Design review of a minibinder against a Streptomyces response regulator

The site posed a mixed chemical problem: a loop with exposed backbone ran into a helix bearing both charged and nonpolar side chains, so a binder had to cover greasy surface without stranding polar groups. The target was a response regulator transcription factor from Streptomyces, possibly just one domain of it, and the binder was a helical protein of 92 residues. All structures and outcomes here came from computation, and none was measured.

Target sequence: MTTLPPARYGTPLTGRELQILVRIAQGRTYAQIAADLGLSTASVCTHVRRLLAKLGARDRAHAVGIGMRTGLIGSHAVIRPGRRWLA

Starting binder: SEEDDREIDRLEREFDRMSREVVEEAERKLRSGELRSPRARRELRRRFREFRRAVRRQARELKKFRDDPLLFRLLYNYRENYLERYYRRLFQ

Predicted starting complex, target first:
């Protein structure tokens, strides 16, 4: 019974959305991300759509680029996969 | 634990709801011209301060569930910096 309001550009990412972005930067599939975070793959897809809208990103690669340029994700996130909340 | 994960998800949904509501309210007021008034700008600033305090309380609750204090600090700093940049953009 969870209602997720539409994602809005300029709204900060949630912790879940940031964790997903980090794992995308590490090259993990949606299935792997879902398993890592205890989510369904459909839920991961929904979070990805939301984080893209919040960042104004065209696609996942663009979102990773934004995250790296702004310091949202760092090189340690790319190198250290598998952390429950952050890479 | 699964109970911890449910509580974390609840807190994150609350954060998302609160942040979106403040942003949408601010943008509506910007579009309507209300923010030309110094009084209206002061009231919106107060609202952002109240929201920031709520975010900080939620961050303290989430800290209970983090197992990496450095990574928690990075997430917290992201939220504070993003809100600050958004606030400045509205009043430029």
């Amino acid at each position: 019974m969870t209602t997720l309001p539409p994602a809005r550009y300029g709204t900060p990412l949630t912790g879940r959305e940031l964790q997903i972005l980090v794992r995308i930067a590490q090259g993990r599939t949606y299935a792997q991300i879902a398993a890592d975070l205890g989510l369904s793959t459909a839920s991961v897809c929904t979070h990805v759509r939301r984080l893209l809208a919040k960042l104004g990103a065209r696609d996942r690669a663009h979102a990773v680029g934004i995250g790296m340029r702004t310091g949202l994700i760092g090189s340690h996130a790319v190198i250290r996969p598998g952390r429950r909340w952050l890479a | 634990s699964e109970e911890d994960d449910r509580e974390i998800d609840r807190l994150e949904r609350e954060f998302d709801r609160m942040s979106r509501e403040v942003v949408e309210e601010a943008e509506r007021k910007l579009r309507s011209g209300e923010l030309r008034s110094p009084r209206a700008r002061r009231e919106l600033r107060r609202r952002f301060r109240e929201f920031r305090r709520a975010v900080r309380r939620q961050a303290r609750e989430l800290k209970k569930f983090r197992d990496d204090p450095l990574l928690f600090r990075l997430l917290y700093n992201y939220r504070e910096n993003y809100l600050e940049r958004y606030y400045r953009r509205l009043f430029q």

The binder faced the target with its first and third helices. Each trial mutated the parent sequence, meaning the best binder so far, and was compared with it.

Trial 1 paired E27N with R79K. The binder's Glu27 had formed a salt bridge with target Arg8, while its Arg79 grazed target Leu13, Thr14 and Gly15. The pair was predicted to destabilize the complex, and no reliable pose emerged. Removing the charge that met Arg8 may have mattered, but the two effects could not be separated.

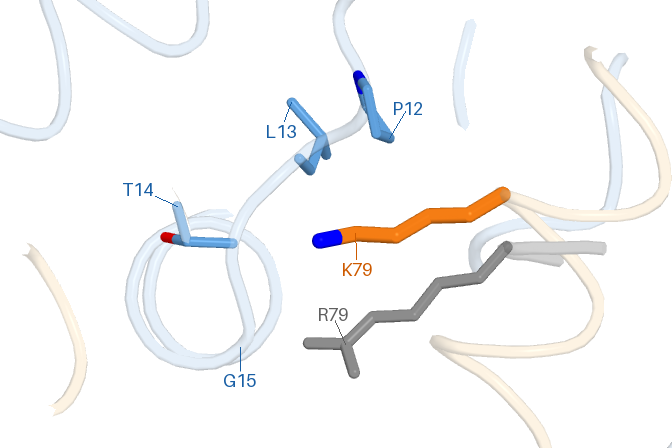
R79K beside target Pro12, Leu13, Thr14 and Gly15, with the old side chain gray, the new one orange and the target's residues blue. These views use one predicted model apiece and draw its polar contacts as dashes; a bond that most other predictions lack is treated as absent in the text.

Trial 2 made L75K and Y78L in the third helix. Leu75 had rested against target Gly15 and Leu18. Tyr78 had covered target Pro12, Leu13 and Leu72 and hydrogen-bonded to the Leu13 backbone. The variant was predicted to bind more weakly and could not be placed with confidence. Lysine plausibly brought charge to a nonpolar patch, and leucine had no hydroxyl to offer the backbone.

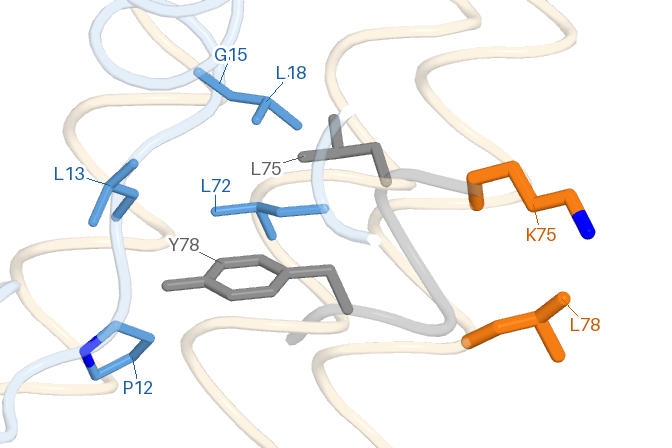
Y78L and L75K overlaid on the earlier pose, with target Pro12, Leu13, Gly15, Leu18 and Leu72.

In trial 3 the mutations were E12H and R89W. Binder Glu12 had touched target Thr14 and hydrogen-bonded to the Gly15 backbone, whereas Arg89 had no lasting partner. This was a predicted loss, with the binding mode unresolved. Histidine was probably a poor substitute for a carboxylate at the start of the target helix, where backbone NH groups tend to lie exposed.

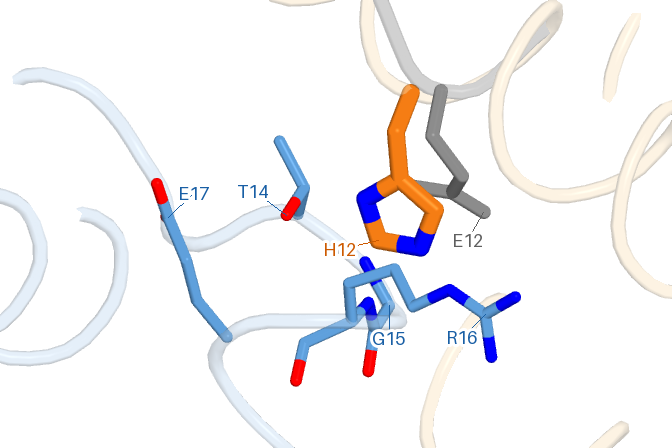
E12H overlaid on the earlier pose, with target Thr14, Gly15, Arg16 and Glu17.

Trial 4 combined R66Y, at a loop position with no regular contact, and Y82F, whose tyrosine had lain against target Thr11 and Pro12. The result was inferior by the score and lacked a dependable pose. Phenylalanine kept the ring and gave up only a hydroxyl with no evident bond to the target, so the contacts offered no explanation.

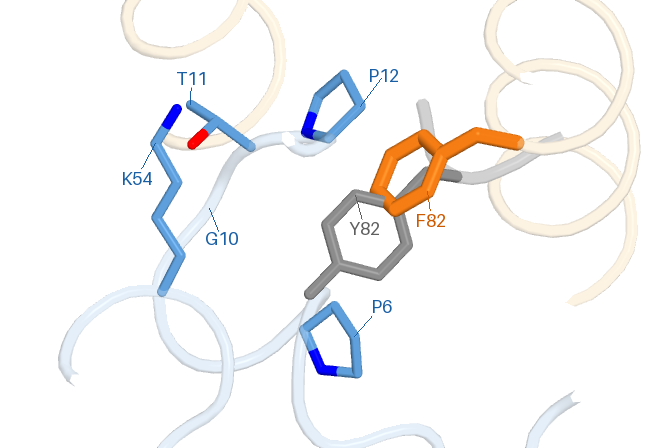
Y82F with target Pro6, Gly10, Thr11, Pro12 and Lys54.

I8L and R13T made up trial 5. The binder's Ile8 had no consistent contact, and its Arg13 had leaned on target Leu4. Together they were predicted to diminish binding, leaving the placement uncertain. Threonine may have been too short to reach Leu4, and it favors helices less than arginine does.

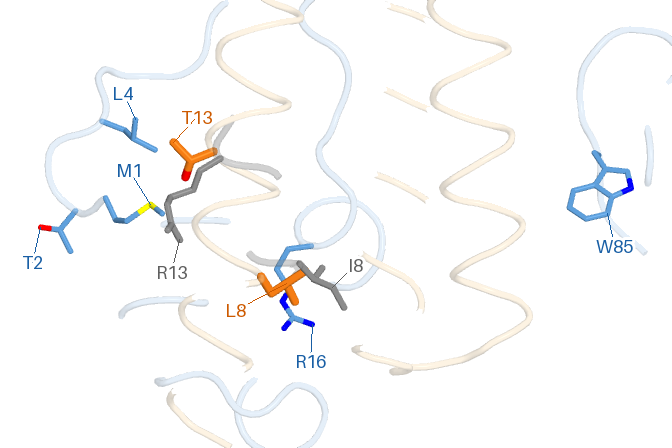
R13T and I8L with target Met1, Thr2, Leu4, Arg16 and Trp85.

Trial 6 introduced R20K and E24A. Binder Arg20 had sat near the like charge of target Arg50, and Glu24 had lain against target Arg8. Weaker binding was predicted, without a trustworthy pose. Lysine would have preserved any repulsion, while alanine removed an acid from beside an arginine.

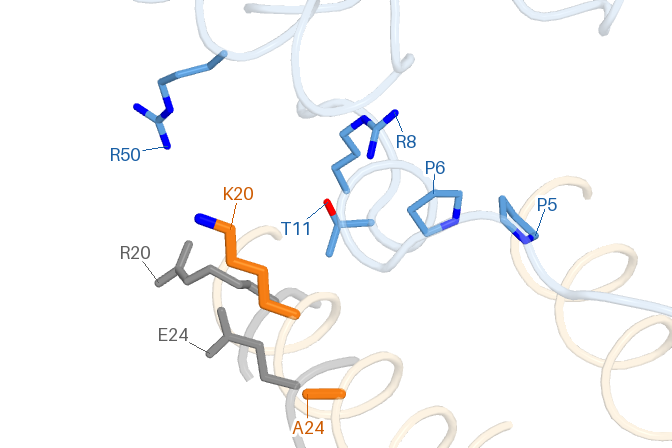
R20K and E24A with target Pro5, Pro6, Arg8, Thr11 and Arg50.

Trial 7 tested F15L with Y86T. The binder's Phe15 had covered target Pro12 and Thr14, and Tyr86 had no stable contact. The variant was inferior by the score, and its position on the target was unclear. Leucine may have lacked the flat face that suits a proline ring, though losing Tyr86 could also have disturbed the binder itself.

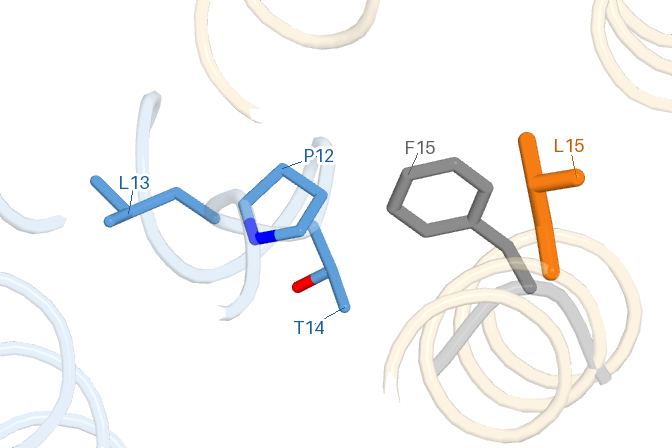
F15L overlaid on the earlier pose, with target Pro12, Leu13 and Thr14.

Trial 8 brought together L71F and Y82W. Leu71 had made no steady contact, and Tyr82 had met target Thr11 and Pro12. Predicted binding was essentially unchanged, so the parent sequence stayed. In a shifted pose, binder Phe71 reached target Leu18, Gln19 and Trp85, and Trp82 kept the tyrosine's partners. Binder Val23 gained target Thr11, but binder Glu12 lost its packing against Thr14, so gains and losses may have cancelled.

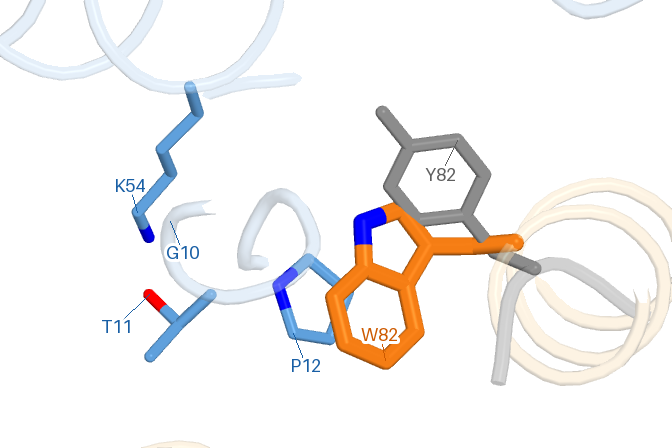
Y82W with target Gly10, Thr11, Pro12 and Lys54.

Trial 9 carried F15T, E24Q and R79P. On the target, Phe15 had contacted Pro12 and Thr14, Glu24 had contacted Arg8, and Arg79 had brushed Leu13 through Gly15. The set was predicted to destabilize the complex and yielded no credible pose. Losing the ring, losing the charge or putting proline inside a helix could each have been responsible.

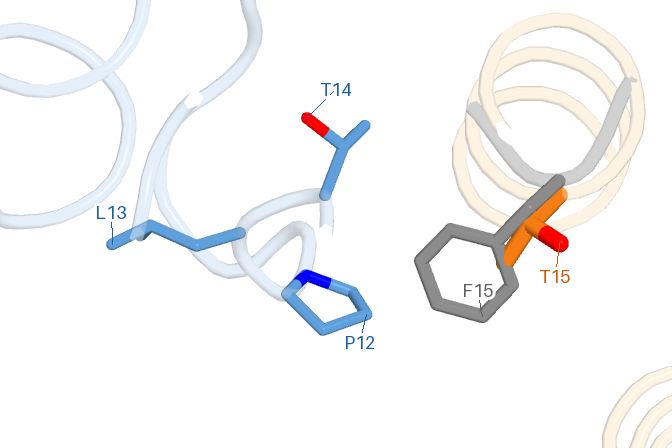
F15T overlaid on the earlier pose, with target Pro12, Leu13 and Thr14.

Trial 10 joined F15L to D68S, replacing the ring over target Pro12 and Thr14 and a loop aspartate that had salt-bridged to target Arg83. The outcome was a predicted loss with no reliable placement. All three variants lacking Phe15 had now fallen behind, which suggested a need for its ring, although none changed it alone.

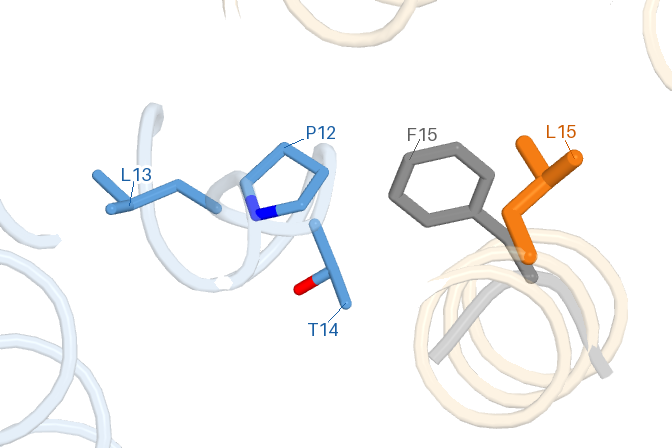
F15L superposed on the earlier pose, with target Pro12, Leu13 and Thr14.

Trial 11 made Y82W, R85G and R89H. Only Tyr82 had held steady contacts, with target Thr11 and Pro12. The variant was predicted to bind far more tightly and became the parent sequence, with all three mutations carried forward. Trp82 lay on target Pro12 and hydrogen-bonded to the Gly10 backbone, while Gly85 and His89 had no regular partners. As the pose shifted, binder Glu12 added packing on target Gly15 and a bond to the Arg16 backbone, binder Val23 met target Arg8, and binder Asp9 lost its salt bridge to Arg16. Since Y82W had brought no net gain in trial 8, the combination probably mattered, perhaps because shedding two arginines eased the approach to an arginine-rich target.

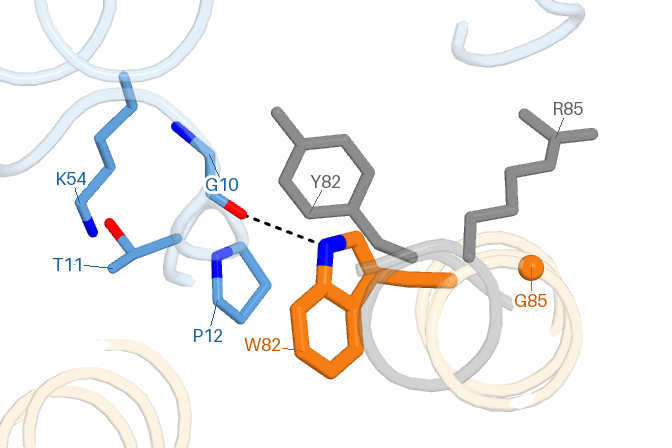
Y82W and R85G with target Gly10, Thr11, Pro12 and Lys54.

Trial 12 applied L70F and R79K. Binder Leu70 had rested on target His76, and Arg79 had only skimmed target Gly15. A large predicted loss followed, and the pose became uncertain. Phenylalanine may have been too bulky there, or arginine may have mattered more than its faint contact implied.

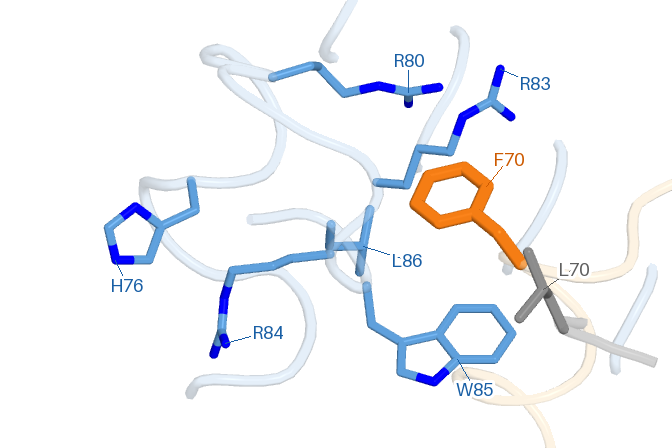
L70F with target His76, Arg80, Arg83, Arg84, Trp85 and Leu86.

D5N and L71F were combined in trial 13. Binder Asp5 had lacked a steady partner, and Leu71 now touched target Gln19. The pair was predicted to boost binding, and both entered the parent sequence. Asn5 hydrogen-bonded to target Arg16 and the Gly38 backbone, while Phe71 spread across target Gly15, Leu18 and Gln19. The pose moved again: binder Ile8 and Glu12 packed against target Arg16, and Asp9 recovered its salt bridge there. Binder Asp16 lost target Thr14 and Arg50, and binder Arg20 left target Pro5. The benefit plausibly came from enclosing Arg16 and covering more of its helix, but neither mutation was isolated.

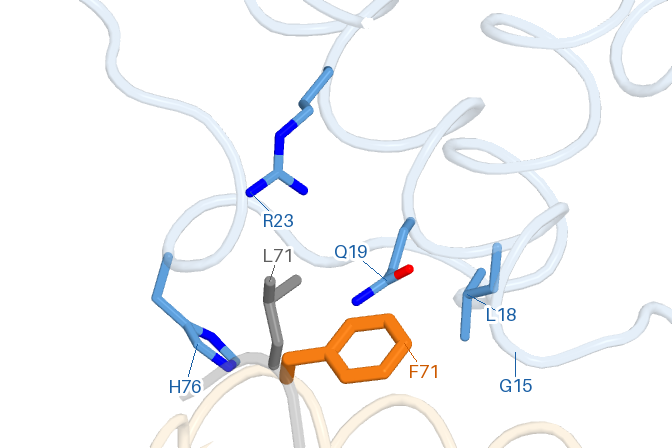
L71F with target Gly15, Leu18, Gln19, Arg23 and His76.

Trial 14 made L62I and Y78A. Leu62 had scarcely reached target Gly15, whereas Tyr78 still covered target Pro12, Leu13 and Leu72 and bonded to the Leu13 backbone. Binding was predicted to be much weaker. Ala78 retained only Leu72, and Ile62 had no steady contact. Binder Trp82 regained its bond to target Gly10, but Asn5 lost target Gly38, and binder Ile8 and Glu12 stopped packing against target Arg16. Removing the tyrosine was the likelier cause, consistent with trial 2.

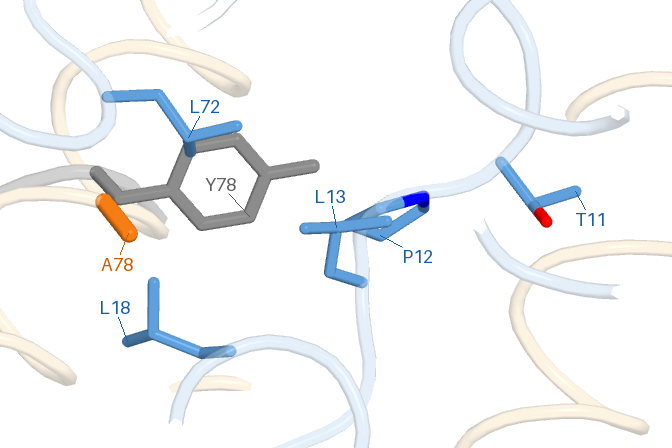
Y78A with target Thr11, Pro12, Leu13, Leu18 and Leu72.

Trial 15 comprised R66E, L74I and R79K. In this parent sequence, Arg66 sat near the like charge of target Arg23, Leu74 touched target Leu18 and Ile73, and Arg79 hydrogen-bonded to the target's Leu13 backbone. The variant was far inferior by the score. In a shifted pose, Glu66 found no partner, Ile74 only grazed target Val78, and Lys79 brushed Leu13 without the bond. Lost packing and the lost backbone bond probably outweighed any relief from repulsion.

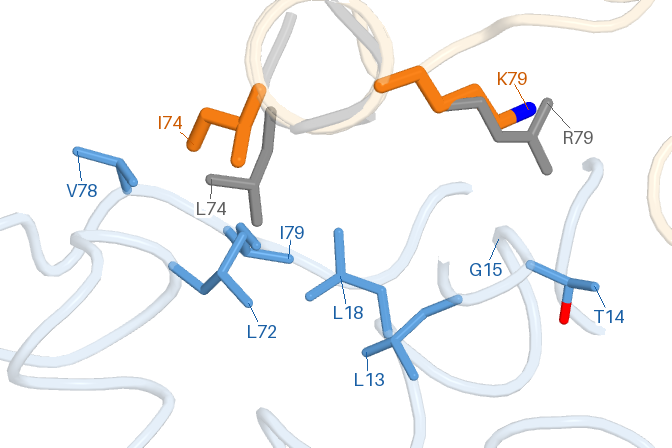
L74I and R79K with target Leu13, Thr14, Gly15, Leu18, Leu72, Val78 and Ile79.

Trial 16 paired E12I with L74P. Binder Glu12 had packed against target Thr14 and Arg16 and bonded to the Gly15 and Arg16 backbone, and Leu74 had met target Leu18 and Ile73. The pair was predicted to diminish binding sharply, and no convincing pose remained. Isoleucine's side chain could not accept hydrogen bonds, and proline may have distorted the third helix.

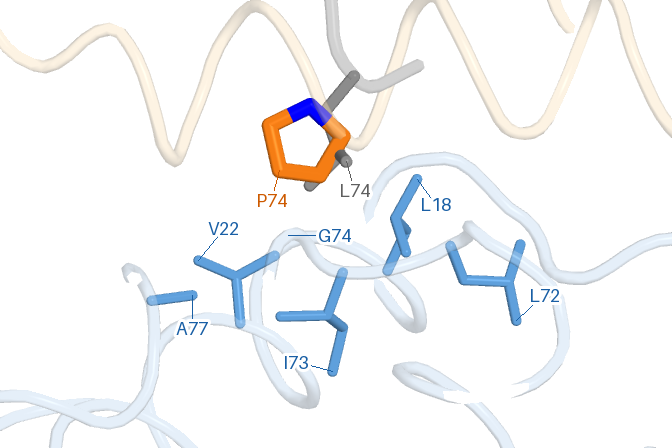
L74P with target Leu18, Val22, Leu72, Ile73, Gly74 and Ala77.

Trial 17 made E12D and R66I, replacing the glutamate that engaged target Thr14, Gly15 and Arg16 and the arginine near target Arg23. The variant was predicted to stabilize the complex, and both mutations were kept. Asp12 preserved both backbone bonds and the Thr14 contact, though not the packing against Arg16, while Ile66 lightly touched target Gln19. The shorter acid may have capped the target helix with less flexibility to lose. Removing the arginine may also have eased repulsion, although other replacements at 66 had appeared in losing variants.

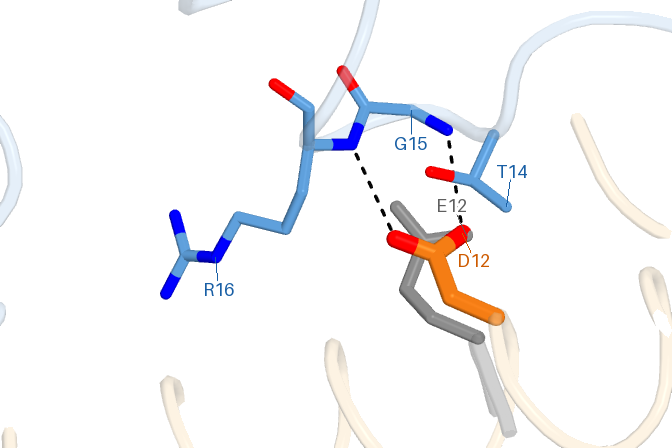
E12D with target Thr14, Gly15 and Arg16.

That variant was the best overall. It carried D5N, E12D, R66I, L71F, Y82W, R85G and R89H, had a confidently modelled interface, and was predicted to bind far more tightly than the starting design.

Final binder: SEEDNREIDRLDREFDRMSREVVEEAERKLRSGELRSPRARRELRRRFREFRRAVRRQARELKKFIDDPLFFRLLYNYRENWLEGYYRHLFQ

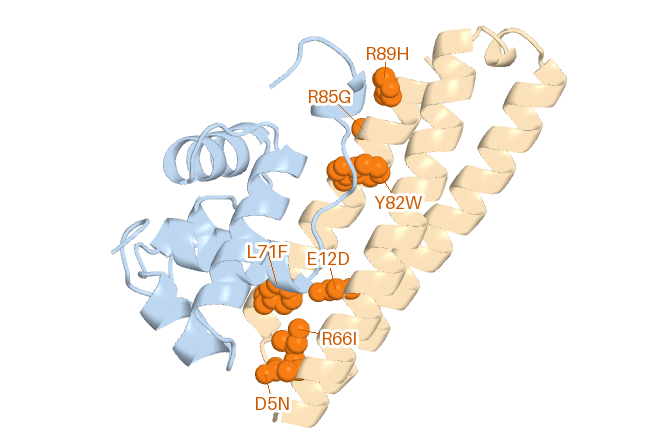
The whole final complex, with the target pale blue, the binder pale orange and side chains that differ from the start as orange spheres.

The predictions favored a binder organized around the target's stretch from Thr11 to Gln19, though every trial changed several residues, so individual preferences remained inferences. Around target Pro12 they favored aromatic rings at binder positions 15, 78 and 82: phenylalanine, tyrosine and tryptophan, respectively. Tyr78 and Arg79 also hydrogen-bonded to the target's Leu13 backbone. Target Leu18 suited nonpolar cover from binder Phe71 and Leu75, with Leu74 nearby against target Ala77. The exposed backbone of target Gly15 and Arg16 suited a carboxylate at binder position 12, with aspartate in the best design, while binder Asn5, Ile8 and Asp9 surrounded the Arg16 side chain. At the edges, binder Asp16 paired with target Lys54 and binder His89 rested on target Pro5.

The predictions argued against shrinking the rings at binder positions 15 and 78, removing the acid at 12, replacing Arg79 even with lysine, or placing charge at 75 or proline in the third helix. They also leaned toward fewer arginines at binder positions 66, 85 and 89, although that advantage appeared only alongside other mutations.